# Fitting a minibinder to a GNAT acetyltransferase

This site mixes acidic, basic and greasy side chains, so a binder must cover hydrocarbon without stranding charges. The target is a GNAT family acetyltransferase from the TACK group, and the binder has 83 residues. Nothing is measured in a lab: structures and outcomes alike are computed.

Target: MFSEIESKIKAAKNGLRSIGYVVKEVSAREFYNFMTGEIFSEDTTTLDDVLGNEYLMIHEVAEINELKKMGRTINKRVIVDSPKTVIYDAHLTALEKELEYALHKKDYAWVKIRLRQHKESVLEDDPNLPEEMRPRAEAIFEKFLKAVQQRTRKRLYERPKS

Starting binder: RIFFPRPRSMEERIFAFASFLKDEIAEVMESASEEDKRRLEEIKRDIERAAASNDIKKLKKAFRVFKKVTDDPDDRPLDRFLR

Folding the sequences together gives this model.
């Protein structure tokens, strides 16, 4: 288990480096504790779900790295013990890096999936979102929506199919 | 941490994938030729029938036909939704 986690963390660090984001130290134990720790939201995503998805690995490794940069100790209680603004700051940075990486991989389908989830679960229905974070959450949505819409128009003009 | 619920049952995953594909078709449809519109409507109906019957094979087939019509070889969504 920990050797698989360690391997997936290494791959995520490499993926993040390819888009200019540097991860210092994220251990397999920190990752395990983070993914199996306490949460304050309705989130049904499991450790196994994340290990099987490169974009979710990118997201969680970046989120842990941001929390550590903000001085948080990564244990099973970090999410519930930290101020909401700290948690959402880390989450929104991680989401932005996840979506940047997905665009780098030209995975427009994943970007659309995650934007819909972000809109429905954060922008519309999150009682925990600090209101000072709402403009940033909205800006992320608009930024990446435009990026995938440009791809759709380009596909139609450049590859008409009969 | 991810704050987004994901579909868990295969039936829920089939519904989510069908919904995703119908949205993709709608985006392409708005600027499609009349010939392509007819083709896309057929694919949409195939997707709806496959989802209604929980038929994974037909849903995958409809996805591949859609990708061929749009000349888009990206099949990563199959694993992302249906594993």
């Amino acid at each position: 288990m920990f050797s698989e986690i360690e391997s997936k963390i290494k791959a995520a660090k490499n993926g993040l480096r390819s888009i200019g984001y540097v991860v210092k130290e994220v251990s397999a134990r920190e990752f395990y504790n983070f993914m199996t720790g306490e949460i304050f939201s309705e989130d049904t995503t499991t450790l196994d779900d994340v290990l099987g998805n490169e974009y979710l690995m990118i997201h969680e490794v970046a989120e842990i790295n941001e929390l550590k940069k903000m001085g948080r100790t990564i244990n099973k209680r970090v999410i519930v013990d930290s101020p909401k603004t700290v948690i959402y700051d880390a989450h929104l940075t991680a989401l932005e890096k996840e979506l940047e990486y997905a665009l780098h991989k030209k995975d427009y389908a994943w970007v659309k999936i995650r934007l819909r989830q972000h809109k429905e679960s954060v922008l519309e229905d999150d009682p925990n979102l600090p209101e000072e974070m709402r403009p940033r959450a909205e800006a992320i949505f608009e930024k990446f929506l435009k990026a995938v819409q440009q791809r759709t128009r380009k596909r139609l003009y450049e590859r008409p199919k009969s | 941490r991810i704050f987004f619920p994901r579909p868990r049952s295969m039936e829920e995953r089939i519904f989510a994938f069908a919904s995703f594909l119908k949205d993709e078709i709608a985006e392409v449809m708005e600027s499609a030729s009349e010939e392509d519109k007819r083709r896309l409507e057929e694919i949409k109906r195939d997707i709806e029938r496959a989802a209604a019957s929980n038929d994974i094979k037909k849903l995958k087939k409809a996805f591949r036909v859609f990708k061929k019509v749009t000349d888009d070889p990206d099949d990563r969504p199959l694993d992302r939704f249906l594993r």

Each mutant is compared with the baseline, the best design so far. Substituted residues are the binder's, and the partners they contact are the target's.

## 1. p.Asp71Gly and p.Arg76Thr

Loop residue Asp71 grazes Arg159. Arg76, in helix 4, salt-bridges Asp107 and hydrogen-bonds to the Lys105 and Lys106 backbone. Does this pair damage the interface?

Result: Yes, predicted binding suffers. Gly71 makes only glancing contact, and Thr76 hardly reaches Asp107. Losing arginine's bonds is a plausible cause, though neither substitution is isolated.

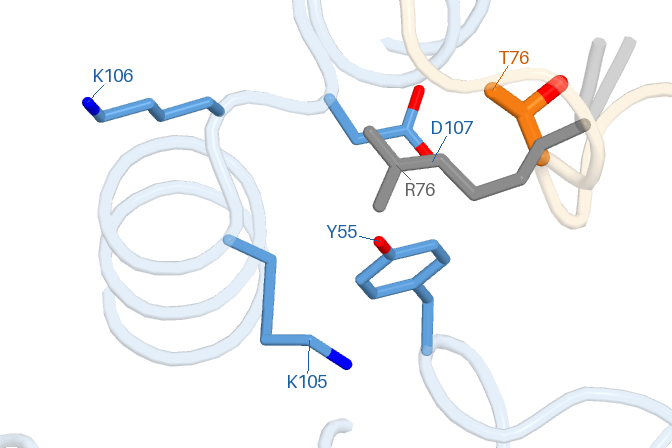
p.Arg76Thr near target Lys105, Lys106 and Asp107, with the old side chain gray, the new orange and target residues blue. The close-ups each come from a single predicted structure, whose polar contacts are dashed; some don't hold up in repeat predictions, and the text doesn't count them.

## 2. p.Arg80Tyr

Arg80, in helix 4, lies against Tyr55 and Trp110 and salt-bridges Asp107. What happens to affinity with tyrosine here?

Result: Predicted affinity rises sharply, and this mutant becomes the baseline. Tyr80 hydrogen-bonds to Asp107 and nestles against Trp110 and Ile113. Its ring probably suits these greasy neighbors, while its hydroxyl satisfies the acid.

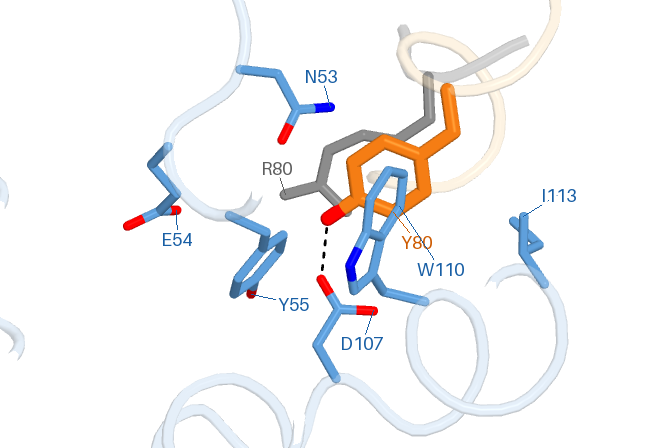
p.Arg80Tyr with target Asp107, Trp110 and Ile113.

## 3. p.Phe3Tyr

In the new baseline, Phe3 of the N-terminal loop rests on Ser121. Does adding a hydroxyl weaken or strengthen binding?

Result: Neither; predicted binding is steady, and the baseline stays. Tyr3 lies against Thr45, Leu56 and Arg114 instead, suggesting a loop with comparable alternative placements.

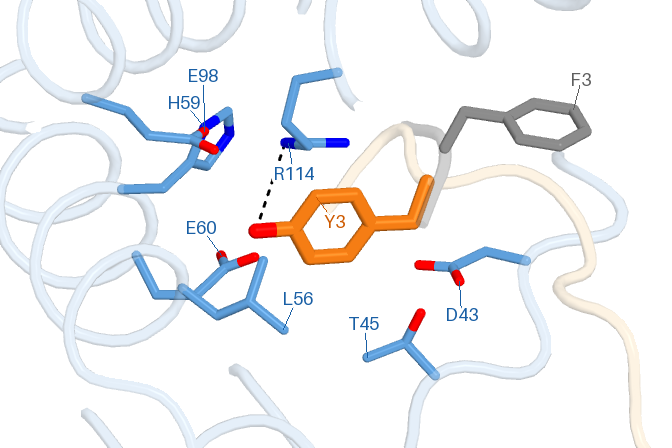
p.Phe3Tyr with target Thr45, Leu56 and Arg114.

## 4. p.Arg6Leu

Arg6, in the same loop, only brushes Thr44 and Thr45. What happens to binding with leucine here?

Result: Predicted binding stays level, so the baseline stands. Leu6 finds no lasting partner, but arginine apparently had little to lose.

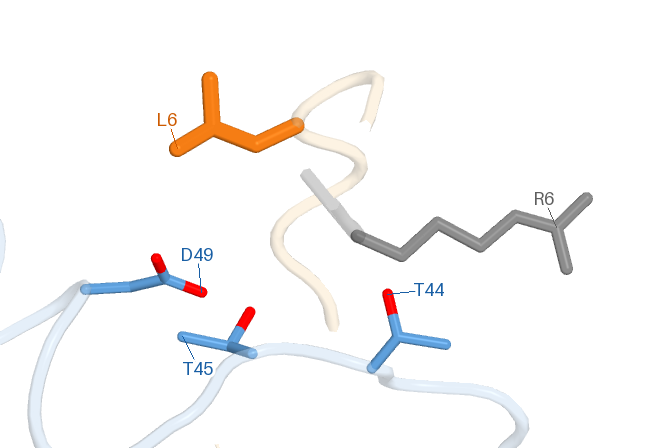
p.Arg6Leu near target Thr44, Thr45 and Asp49.

## 5. p.Ile2Arg

Loop residue Ile2 touches Ile87, Tyr88 and His91, and its backbone bonds to Ser41. Would the arginine mutant bind more weakly or more strongly?

Result: Probably neither; the predictions are roughly equal and the baseline remains. Arg2 keeps His91 and moves the backbone bond to Asp43, so isoleucine's greasy contacts seem dispensable.

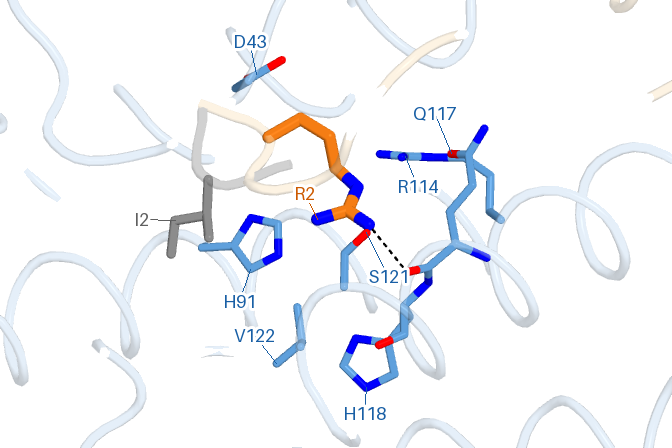
p.Ile2Arg with target Asp43 and His91.

## 6. p.Phe3Gln

Phe3 still leans on Ser121. Does glutamine here damage the interface?

Result: No, predicted binding holds, leaving the baseline unchanged. Gln3 touches Asp43 and Thr45 and hydrogen-bonds to Glu60 and Arg114. These polar contacts may offset the missing ring.

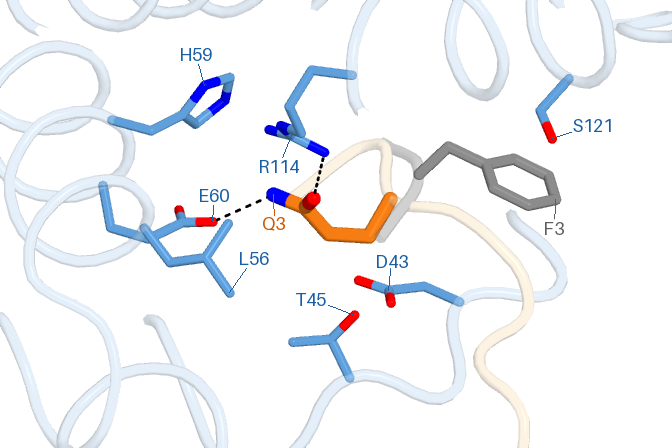
p.Phe3Gln with target Asp43, Thr45, Glu60 and Arg114.

## 7. p.Arg76Asn

Arg76 links helix 4 to Asp107 and the Lys105 and Lys106 backbone. What happens to affinity with asparagine?

Result: Predicted affinity falls steeply, and the mutant is dropped. Asn76 merely skims Ala109. A short, neutral amide probably lacks both the reach and the charge for arginine's bonds.

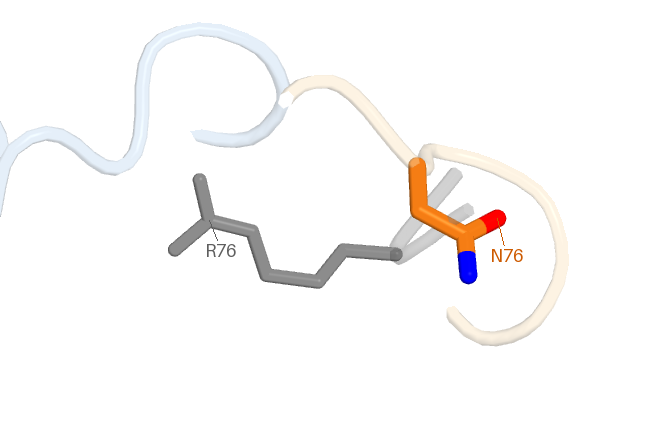
p.Arg76Asn with the old binder overlaid on the new pose and no target residue near enough to draw.

## 8. p.Ile2Phe

Ile2 sits against Ile87, Tyr88 and His91. Does an aromatic ring weaken or strengthen binding?

Result: Neither, in the prediction, so the baseline stays. Phe2 moves to Asp43, Thr45, Leu56 and Arg114, apparently trading one set of contacts for an equivalent one.

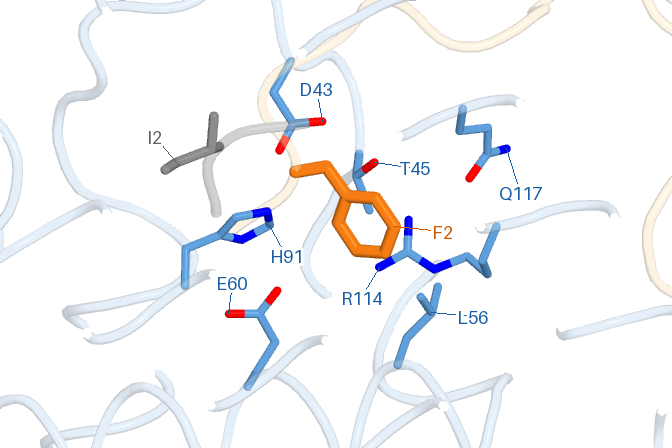
p.Ile2Phe with target Asp43, Thr45, Leu56 and Arg114.

## 9. p.Asp36Ile

Asp36, in helix 2, has no persistent partner in this baseline. What happens to binding with isoleucine?

Result: Predicted binding stays level, and the baseline stands. Ile36 is equally unengaged, which probably explains the indifference.

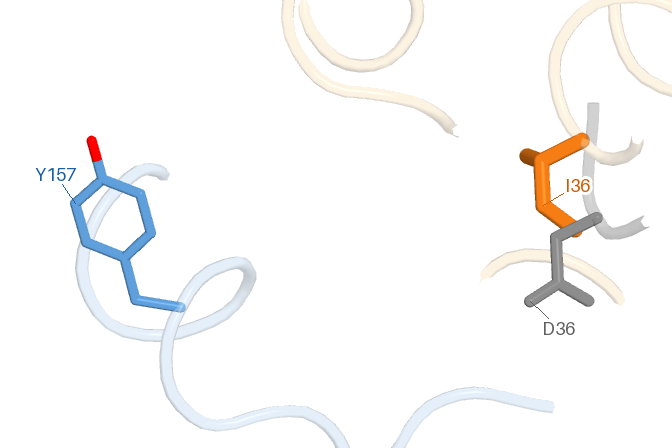
p.Asp36Ile near target Tyr157.

## 10. p.Ile2Met and p.Tyr80Ile

Ile2 meets Ile87, Tyr88 and His91, while Tyr80 touches Trp110 and Ile113 and bonds to Asp107. Would this double mutant bind more weakly or more strongly?

Result: More weakly, the prediction says, and it is discarded. The binder shifts, Met2 meets Ser121, and Ile80 keeps Trp110 and Ile113 but loses Asp107. Earlier tolerance at position 2 makes losing tyrosine the likelier cause, without proving it.

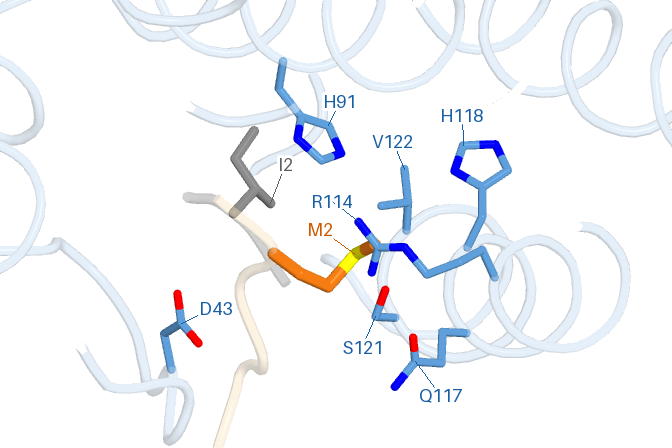
p.Ile2Met with target His91, Gln117 and Ser121.

## 11. p.Ile2Ser and p.Pro5Lys

In the N-terminal loop, Ile2 contacts Ile87, Tyr88 and His91, and Pro5 rests on Gln117. Does this pair damage the interface?

Result: No, predicted binding benefits, and both substitutions enter the baseline. Ser2 hydrogen-bonds to Glu60 and, through its backbone, to Arg114. Lys5 bonds to Ser121 and, through its backbone, to Gln117. Replacing proline frees a backbone NH and may let the loop settle into these bonds, but the credit cannot be divided.

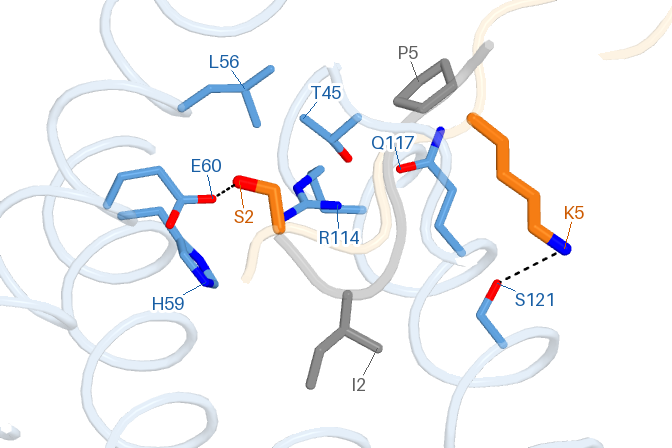
p.Ile2Ser and p.Pro5Lys with target Glu60, Arg114, Gln117 and Ser121, the old binder overlaid on the new pose.

## 12. p.Phe3Tyr

Phe3 now sits among Ser41, Asp43, His91, Ser121 and Val122. What happens to affinity with tyrosine in this setting?

Result: Predicted affinity holds steady, and the baseline keeps phenylalanine. Tyr3 retains those neighbors and adds hydrogen bonds, including to Tyr88 and Asp126. These may only repay the cost of taking the hydroxyl out of water.

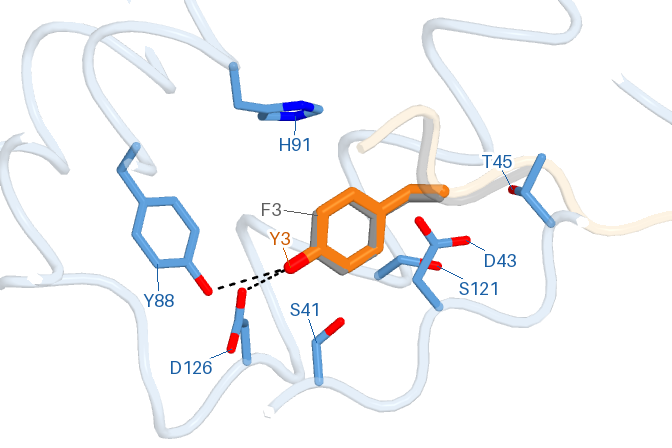
p.Phe3Tyr with target Tyr88, His91 and Asp126.

## 13. p.Phe3Tyr and p.Glu27Asn

Phe3 occupies the same niche, while Glu27, in helix 1, salt-bridges Lys112 and hydrogen-bonds to Thr152. Does this pair weaken or strengthen binding?

Result: It greatly weakens predicted binding and is set aside. Tyr3 keeps its niche, but Asn27 scarcely reaches either partner, and binder Glu24 loses its bridge to target Arg155. Since p.Phe3Tyr alone is neutral, the shorter, uncharged Asn27 is the probable cause.

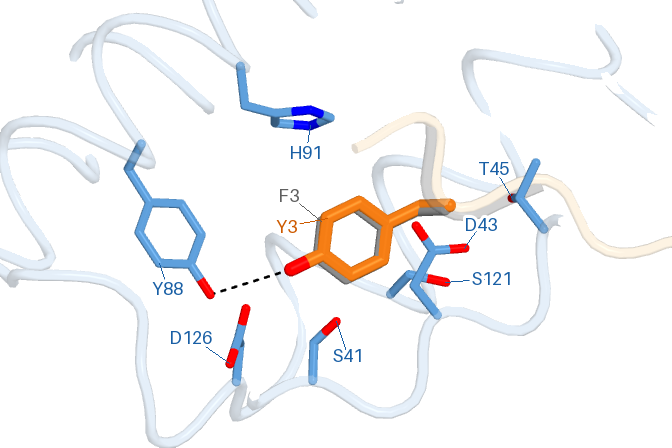
p.Phe3Tyr in the double mutant, with target Asp43, Tyr88 and His91.

## 14. p.Arg8Lys

Loop residue Arg8 just grazes Thr44. What happens to binding with lysine?

Result: Predicted binding stays level, so the baseline remains. Lys8 preserves the charge and has no stable contact, consistent with a peripheral position.

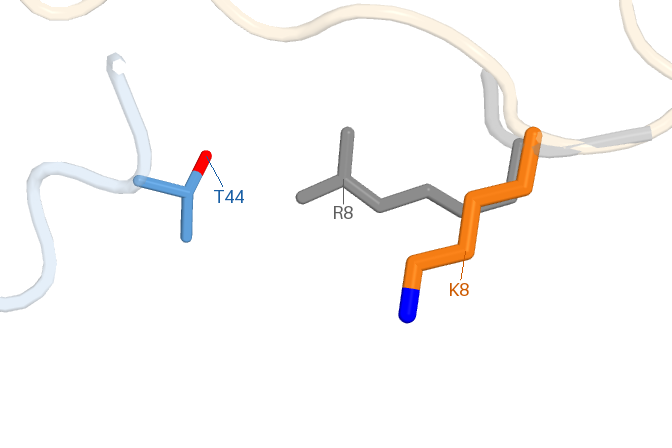
p.Arg8Lys near target Thr44.

## 15. p.Glu24Phe and p.Asp72Asn

Glu24, in helix 1, salt-bridges Lys112 and Arg155; loop residue Asp72 bridges Arg151 and Arg155. Would this mutant bind more weakly or more strongly?

Result: More weakly, by prediction, and it is not kept. Phe24 still lies against Lys112, while Asn72 only brushes Arg155. Removing two acids from a basic patch probably explains the loss, though their shares are unknown.

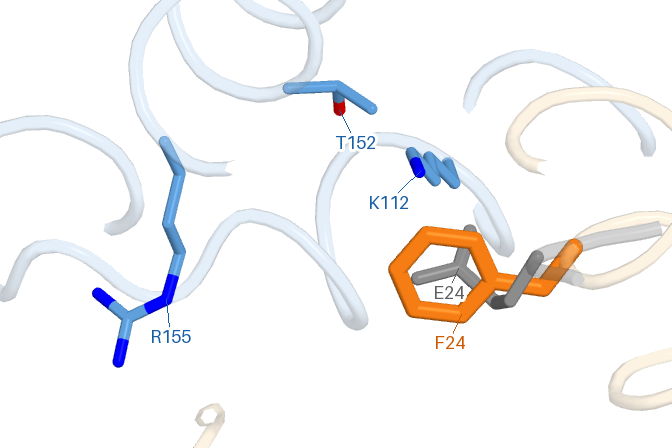
p.Glu24Phe with target Lys112, Thr152 and Arg155.

## 16. p.Arg6Val

In this baseline, Arg6 salt-bridges Asp49. Does valine damage the interface?

Result: No, predicted binding holds, and the baseline stays. Val6 touches Thr45 and bonds through its backbone to Thr44. The bridge is either worth little or offset by these contacts.

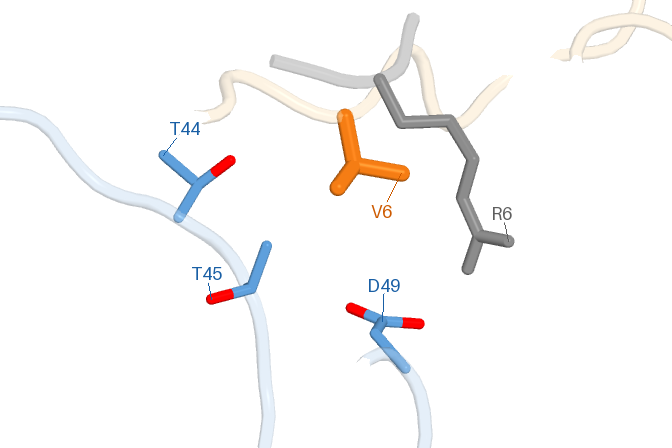
p.Arg6Val with target Thr44, Thr45 and Asp49.

## 17. p.Pro77Tyr and p.Tyr80Asn

In helix 4, Pro77 skims Ala109, and Tyr80 engages Asp107, Trp110 and Ile113. What happens to affinity when both change?

Result: Predicted affinity falls sharply, and the mutant is discarded. The complex is too uncertain for its contacts to be read. Losing the ring at 80 or adding bulk at 77 could each be responsible.

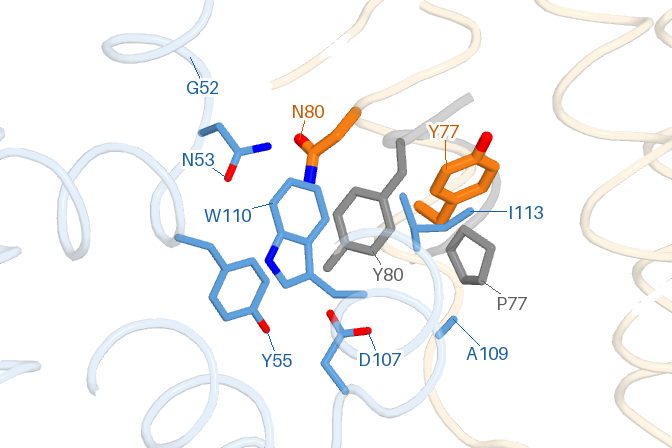
p.Pro77Tyr and p.Tyr80Asn near target Asp107, Ala109, Trp110 and Ile113.

## 18. p.Arg76Glu

Arg76 still holds Asp107 and the Lys105 and Lys106 backbone. Does reversing its charge weaken or strengthen binding?

Result: Predicted binding weakens greatly, so the baseline stands. Glu76 puts a negative charge beside Asp107, and binder Glu24 and Glu27 each lose a salt bridge. Repulsion may contribute, but neutral asparagine also fares badly, pointing to the loss of arginine's bonds.

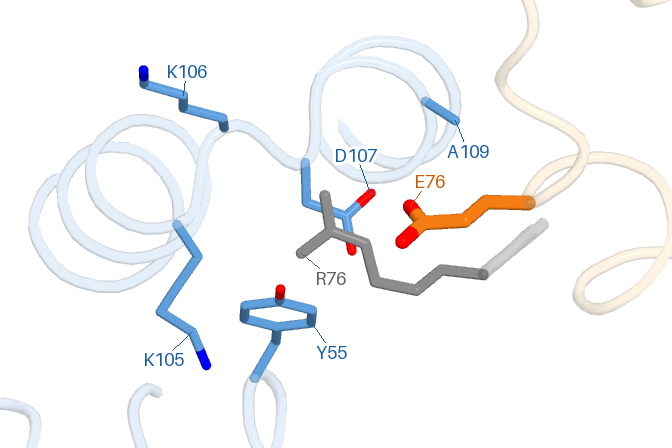
p.Arg76Glu with target Lys105, Lys106 and Asp107.

## What this target wants

The best design is mutant 11, carrying p.Ile2Ser, p.Pro5Lys and p.Arg80Tyr. Its modelled interface is confident, and its predicted binding far exceeds that of the start.

Final binder: RSFFKRPRSMEERIFAFASFLKDEIAEVMESASEEDKRRLEEIKRDIERAAASNDIKKLKKAFRVFKKVTDDPDDRPLDYFLR

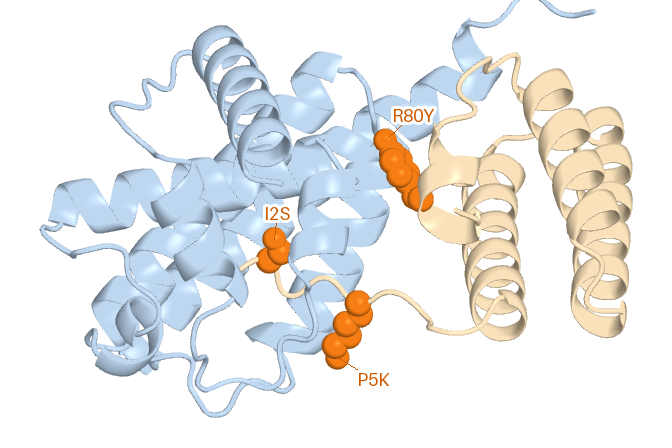
The final complex, with the target pale blue, the binder pale orange and changed side chains as orange spheres.

The predictions favor a long, positive hydrogen-bond donor at binder position 76 and tyrosine at 80, both engaging target Asp107, with the ring covering target Trp110 and Ile113. They favor glutamate at 27 and, judged as a pair, acids at 24 and 72, facing the target's Lys112, Arg151 and Arg155.

In the binder's N-terminal loop, they favor Ser2 together with Lys5, both forming hydrogen bonds. Binder Arg1 and Phe20 also contact the target but go untested. Positions 3, 6, 8 and 36 tolerate the substitutions tried, with no gain.

The predictions argue against short or acidic residues at 76, against giving up the ring and hydroxyl at 80, and against neutralizing the acids that face the target's basic patch.